The target is an addiction module protein from Sphingomonadaceae.

Target sequence: MTAIRSFLLEALQRVVDGGDIEHEELDAAVPNPLTLDPVEKDAWQQLSNWADDADIRQRDANYATLKRDWMQDHIAALKANGS

Starting minibinder sequence: NNYMPITQRDVNRLYHRVVMLLAAHKVSPDISDEEILEYIYDQVEDMGLDEQSSAEDIEEATYEVFDRVREKLAAQ

Predicted complex (target, then binder):
Amino acid sequence: MTAIRSFLLEALQRVVDGGDIEHEELDAAVPNPLTLDPVEKDAWQQLSNWADDADIRQRDANYATLKRDWMQDHIAALKANGS
Amino acid sequence: NNYMPITQRDVNRLYHRVVMLLAAHKVSPDISDEEILEYIYDQVEDMGLDEQSSAEDIEEATYEVFDRVREKLAAQ
Repeated sequence: MTAIRSFLLEALQRVVDGGDIEHEELDAAVPNPLTLDPVEKDAWQQLSNWADDADIRQRDANYATLKRDWMQDHIAALKANGS
Repeated sequence: NNYMPITQRDVNRLYHRVVMLLAAHKVSPDISDEEILEYIYDQVEDMGLDEQSSAEDIEEATYEVFDRVREKLAAQ
């Protein structure tokens, strides 16, 4: 498992567990998202959107719930793809 | 004319915020043009783009996002 894939899994799990991620951390860990495979890029995109949409998540509980469910789907996809 | 340009990163942020809201709200692909534009303009306001960028740049970004949203919905 690559360092970038390990970071993506950790970041997704952190968000699922009630944590957060900011653009600066994501950019530092993944300086060039064009190098990601499709499953990694999907996960990265979801984390990038999470770093941007706290305003929506704070005002829309259904949105926030769905976003966490999608993070779980991305975790599962990364684990399945890495085999 | 001291407006800040709307970058491709801003357009991508706007697009993703709109698409995720449509998904979260379980919006039908039959959604009207006017309703999609309402989602877009709401996010333009929430991102502050309407306060820092020209009306012409906002219109151009809105049309680009609108086209991408229709393309996304059609691919479903």

Every structure here is computed rather than measured, and each verdict on binding is a prediction drawn from a modeled interface.

What happens when Q43D puts a negative charge on the binder's second helix? Predicted binding stays about the same, so the starting design remains the parent, the best design so far on which each mutant is built. Glutamine and aspartate alike only graze the target's I56 and R59.

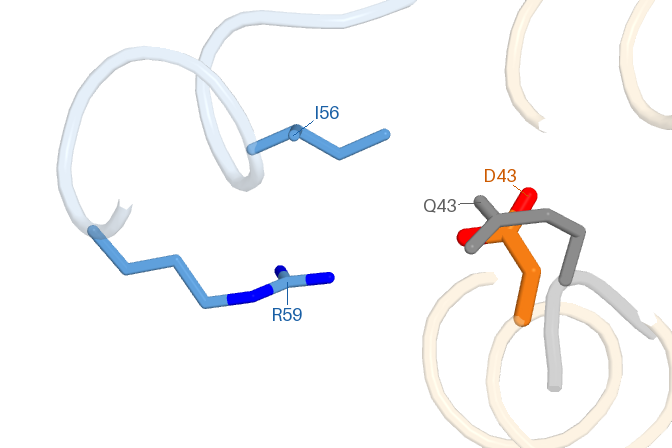
Binder mutation Q43D is shown near target I56 and R59, with the old side chain gray, the new one orange and target residues blue. These views use one predicted model apiece and draw its polar contacts as dashes; a bond that most other predictions lack is treated as absent in the text.

How does a smaller, neutral side chain do there, in Q43S? This mutant is expected to be a much weaker binder. It cannot be placed reliably on the target, a result that glutamine's faint contacts with target I56 and R59 do not explain.

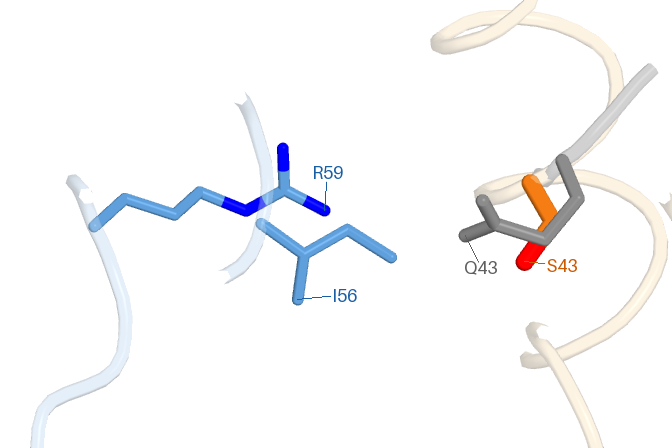
Q43S is shown with the target's I56 and R59.

What if R13E and D46S are made together? Much weaker binding is expected, with no dependable bound arrangement. In the parent, R13 forms a salt bridge with target D52, and D46 forms one with target R59. Glutamate at 13 would plausibly be repelled by D52, although its effect is not isolated here.

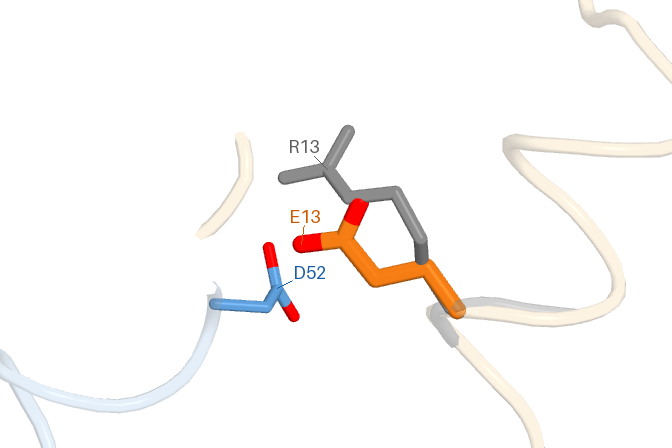
R13E is laid onto the parent's pose beside target D52.

Does D46T alone make a difference? Little changes in predicted binding. The binder's aspartate pairs with target R59 but also lies near the negative D55, whereas threonine merely brushes D55. The lost attraction and the relieved repulsion may roughly cancel.

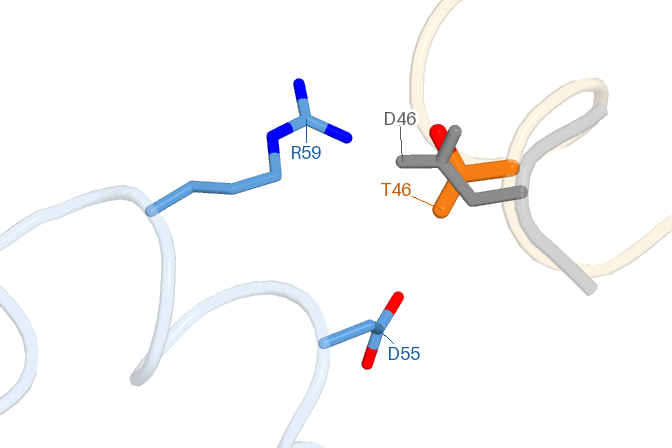
D46T appears with target D55 and R59.

And if D46S is paired with H16N on the first helix? The mutant is expected to bind about as well as the parent. Histidine's packing against target Q45 gives way to asparagine packing and hydrogen bonding with target N49, while serine holds target R59 by a hydrogen bond in place of the salt bridge. It looks like an even trade.

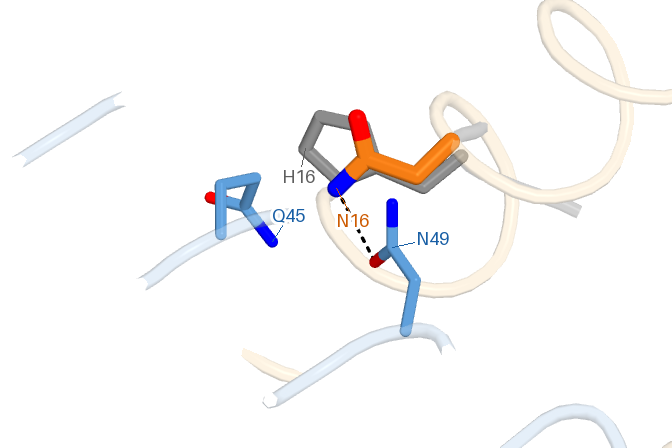
H16N is drawn beside the target's Q45 and N49.

What comes of placing two rings on the first helix, with R17H and M20Y? The expected result is a far weaker binder, with no trustworthy placement. The parent's R17 forms salt bridges with target D52 and D55, hydrogen bonds to the D52 backbone and rests on I56, while its M20 lies against target Y63 and W70. Histidine probably cannot maintain that network, and tyrosine may crowd the target's rings, so either could be responsible.

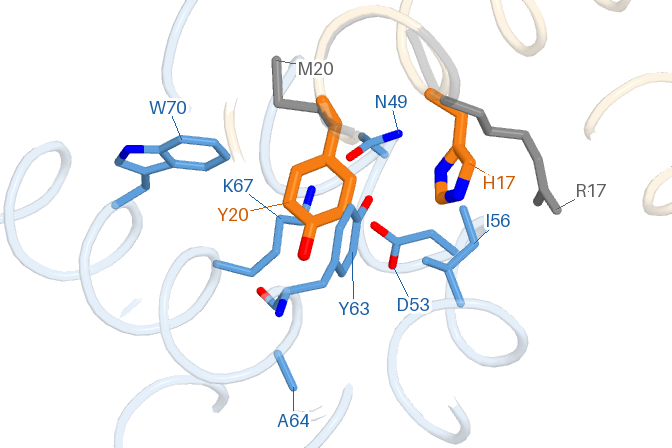
M20Y and R17H are laid onto the parent's pose among target residues including D53, I56, Y63 and W70.

How about M20D with its neighbor L21I? This mutant is expected to be a much stronger binder, and it becomes the parent. Aspartate keeps methionine's contacts with target Y63 and W70 and adds a salt bridge to K67 and a hydrogen bond to N49. Isoleucine, like leucine, rests on target I56 and Y63.

Like charges also come close, with binder D20 near target D53 and binder R17 near target R59. The new polar bonds plausibly outweigh these costs, but neither mutation is tested alone.

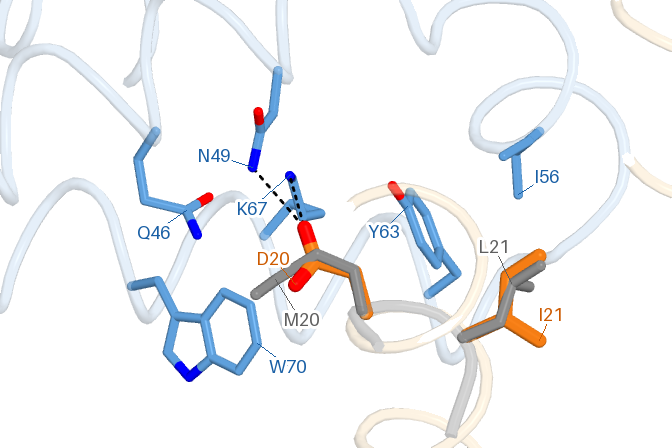
M20D and L21I are shown with target Q46, N49, I56, Y63, K67 and W70.

What do R9Y and Q43E do to this parent? They are expected to make it a much weaker binder. Position 9 swaps a glancing contact with target D27 for one with H23, glutamate gains a salt bridge to target R59, and binder A24 loses its packing on target L66. The contacts do not clearly explain so large a drop, but they show that a new salt bridge guarantees nothing.

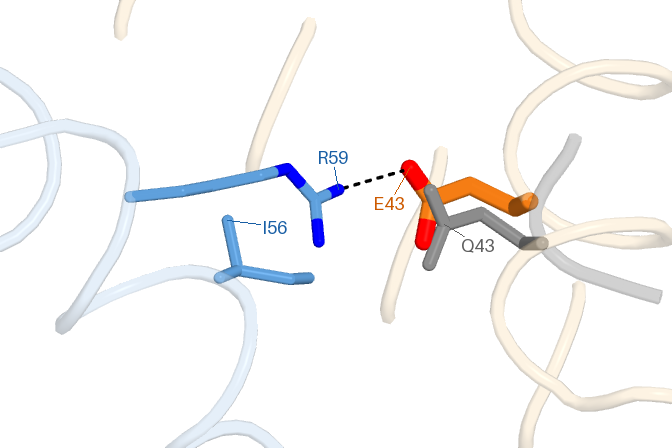
Q43E appears beside target I56 and R59.

Suppose A24L enlarges an alanine on the first helix: what follows? A much weaker binder is expected. Leucine retains alanine's contacts with target Y63 and L66 and also reaches N62. Its shape may fit poorly here, though the contacts alone reveal no cause.

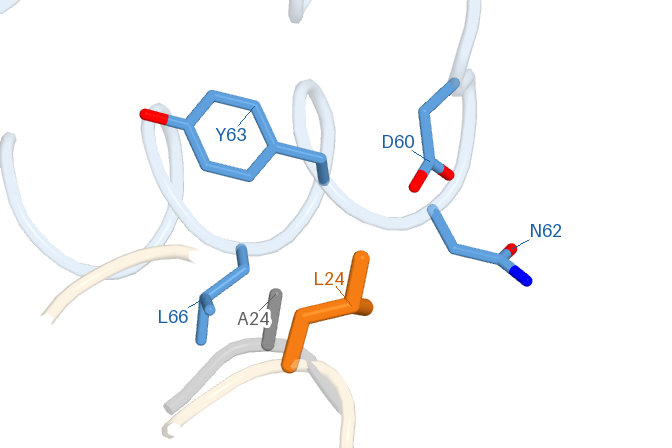
A24L is drawn with target D60, N62, Y63 and L66.

How does H16N fare by itself? Predicted binding is essentially unchanged. The parent's histidine now lies against both Q45 and N49 of the target, and asparagine keeps only N49, suggesting that the Q45 contact is dispensable.

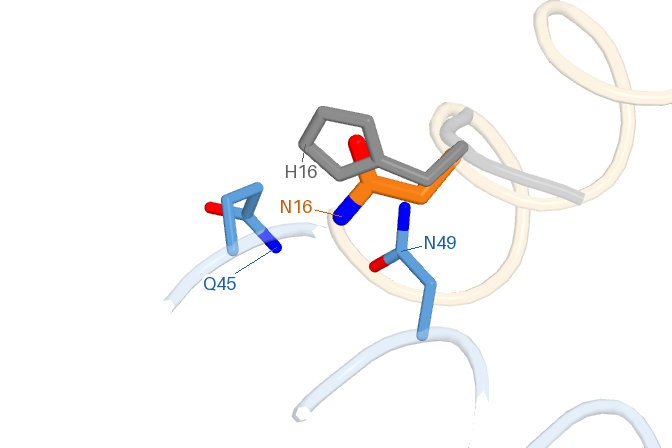
H16N is shown near target Q45 and N49.

What about a hydrophobic residue at the same spot, H16L? This one is expected to bind far more weakly. Leucine also leaves target Q45 and stays against N49. Since asparagine does the same without penalty, the likely difference is polarity: the target's amides seem to prefer a polar neighbor.

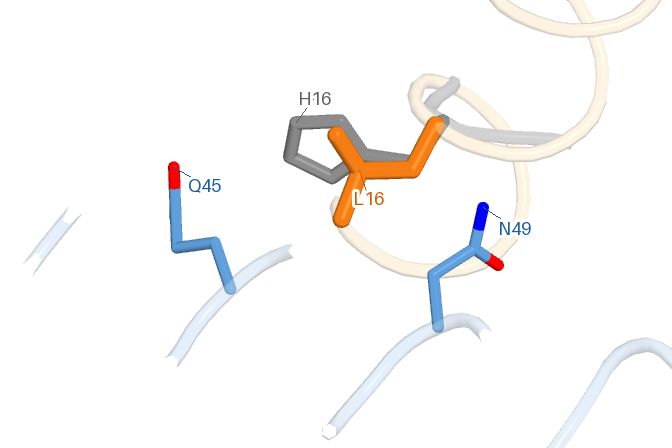
H16L sits beside the target's Q45 and N49.

Where does combining H16R with Q43F lead? It gives what is expected to be a much weaker binder. Arginine keeps target N49 but not Q45, and phenylalanine settles on target I56, which glutamine only skimmed. Elsewhere, binder D20 loses its hydrogen bond to N49 and binder I21 leaves I56. These losses may outweigh any relief from binder R17 no longer lying near target R59.

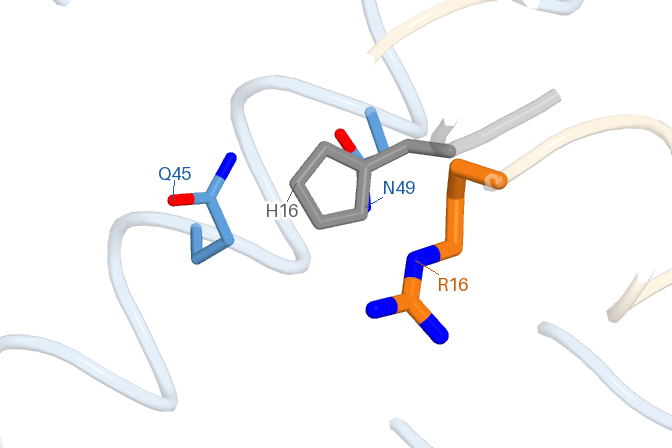
H16R is pictured with target Q45 and N49.

Does H25N, farther along the first helix, change anything? The mutant is expected to be on a par with the parent. Histidine's hydrogen bond to D60 in a target loop disappears, asparagine finds no lasting partner, and binder A24 slips off target L66. Neither contact appears essential.

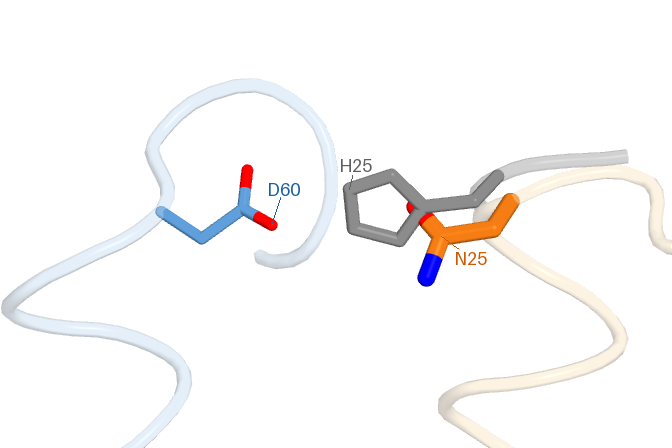
H25N is shown with target D60.

What if D46A trims the aspartate on the second helix to a methyl group? A stronger binder is expected, and the mutation is carried forward. Alanine gives up the salt bridge to target R59 but ends the repulsion with target D55, which it scarcely reaches. Binder R17 also ceases to sit near R59, while binder A24 loses target L66.

Less charge conflict may contribute to the gain. Yet threonine removed the same charge from the starting design to no benefit, so the particular side chain or the changed parent probably matters too.

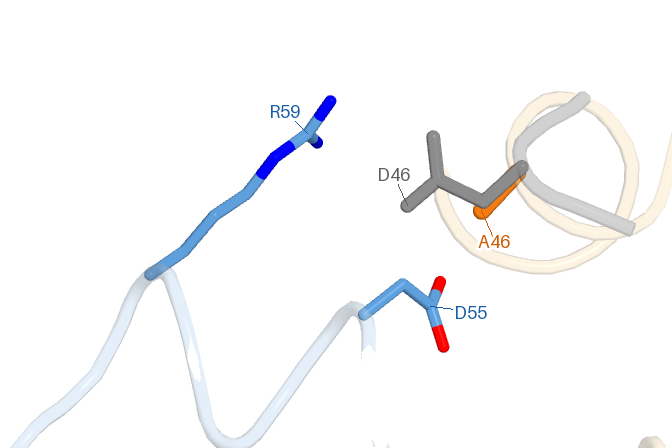
D46A is drawn beside target D55 and R59.

How do R13Y and A24I behave together? Expected binding is about level, and the parent stays. Tyrosine loses the salt bridge to target D52 but still lies against it, adding packing and a hydrogen bond with target H23. Isoleucine extends alanine's contact with target Y63 to L66, K67 and W70, while binder D20 loses its hydrogen bond to target N49. Gains and losses may offset each other.

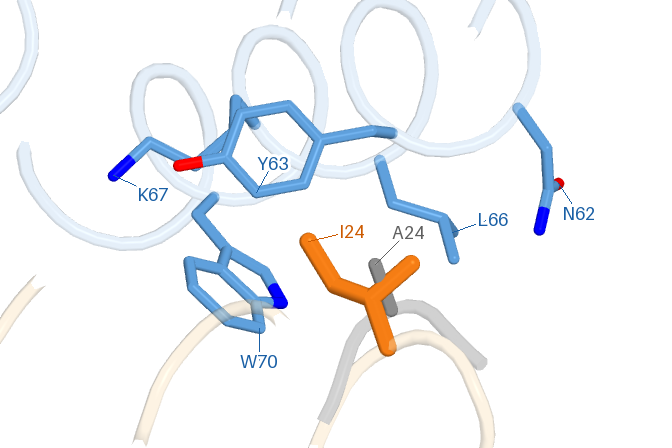
A24I appears among target N62, Y63, L66, K67 and W70.

What does an aromatic ring do on the first helix, in A23F? The mutant is expected to be a stronger binder and takes over as the parent. Alanine already touches target W70, and phenylalanine has the same partner. The larger ring presumably covers more of the tryptophan's surface.

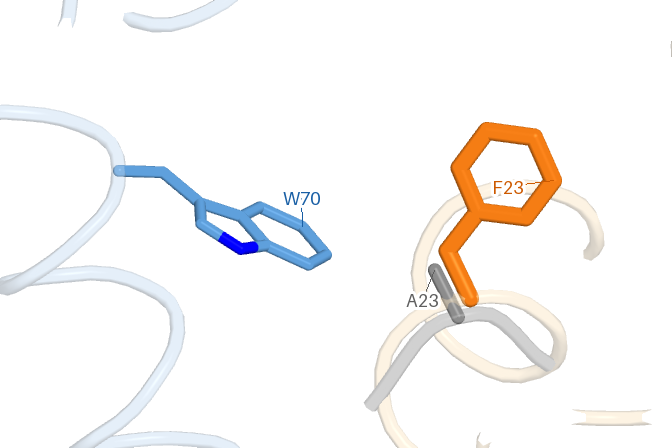
A23F is shown next to target W70.

What is the effect of shortening two side chains with D20G and Q43S? Binding is predicted to be far weaker, and no convincing complex emerges. Glycine cannot supply aspartate's bonds to target N49 and K67 or its packing on Y63 and W70. However, although binder Q43 only grazes target I56, Q43S alone was very damaging earlier, so glycine cannot be singled out.

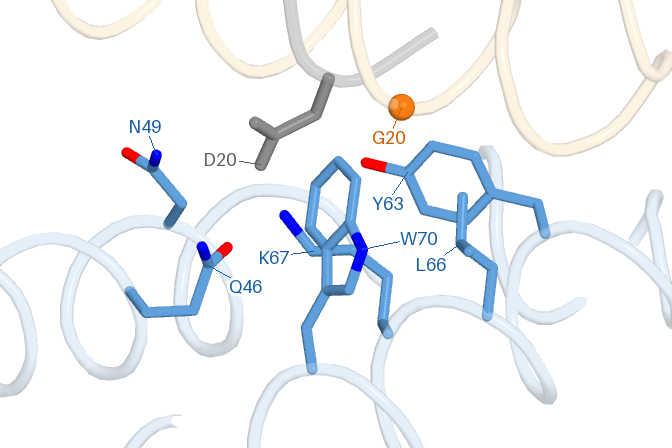
D20G is drawn with target Q46, N49, Y63, L66, K67 and W70.

How does the binder respond to R17S alone? It is expected to become a much weaker binder, without a reliable position on the target. Serine is short and uncharged, so it presumably cannot replace arginine's salt bridges to target D52 and D55, its backbone hydrogen bond or its contact with I56.

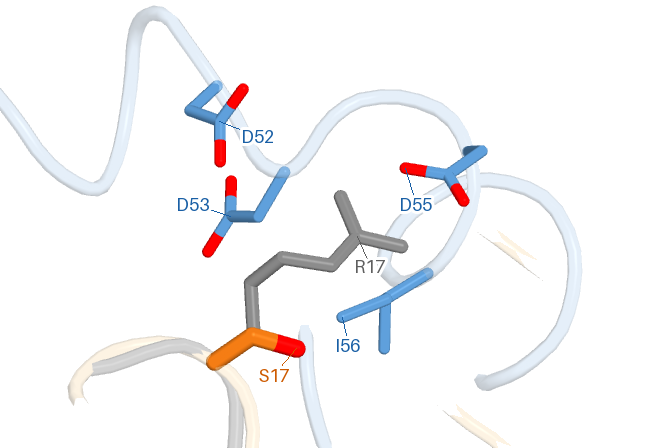
R17S is laid onto the parent's pose near target D52, D53, D55 and I56.

What if H16K and R17N shift the positive charge back by one residue? Again a far weaker binder is expected, and its placement is uncertain. The mutations remove both the histidine that hydrogen bonds to target Q45 and the arginine that bridges target D52 and D55. A lysine next door points in another direction from the helix and apparently cannot compensate.

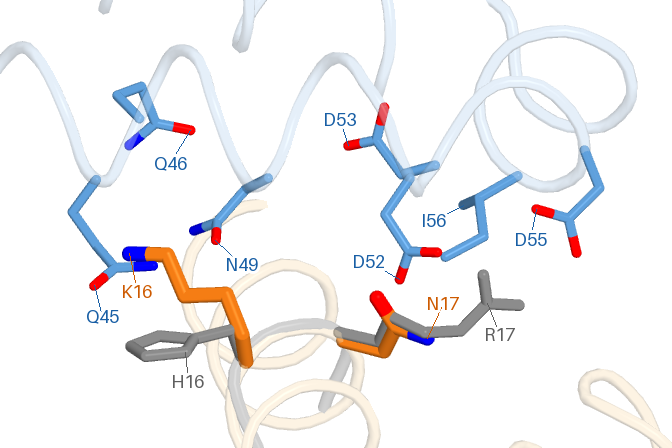
R17N and H16K are laid onto the parent's pose near target residues including Q45, N49, D52 and D55.

The best design in this series carries M20D, L21I, A23F and D46A. It is expected to be a much stronger binder than the starting design, and its interface is modeled with confidence.

Final sequence: NNYMPITQRDVNRLYHRVVDILFAHKVSPDISDEEILEYIYDQVEAMGLDEQSSAEDIEEATYEVFDRVREKLAAQ

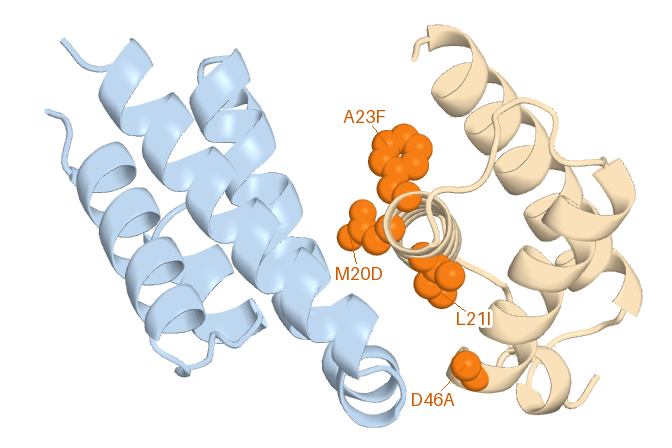
The whole final complex is shown with the target pale blue, the binder pale orange and the side chains that differ from the start as orange spheres.

Against this target, the predictions favor an interface carried by the binder's first helix. Arginine at 17 faces the target's acidic D52 and D55, and every mutant lacking it fares much worse. Aspartate at 20, reaching target K67 and N49, is favored together with isoleucine at 21 against target I56. Phenylalanine suits position 23 beside target W70, and histidine or asparagine suits 16 beside target N49. Arginine at 13 and alanine at 24 serve well, though tyrosine and isoleucine are tolerated there as a pair, and position 25 can do without its hydrogen bond. On the second helix, the predictions favor alanine at 46 and glutamine or aspartate at 43.

They argue against leucine at 16 or 24 and serine at 17 or 43, and, less certainly, against an acid at 13. Extra contacts alone are a poor guide, since several mutants gain one and are still expected to bind much more weakly.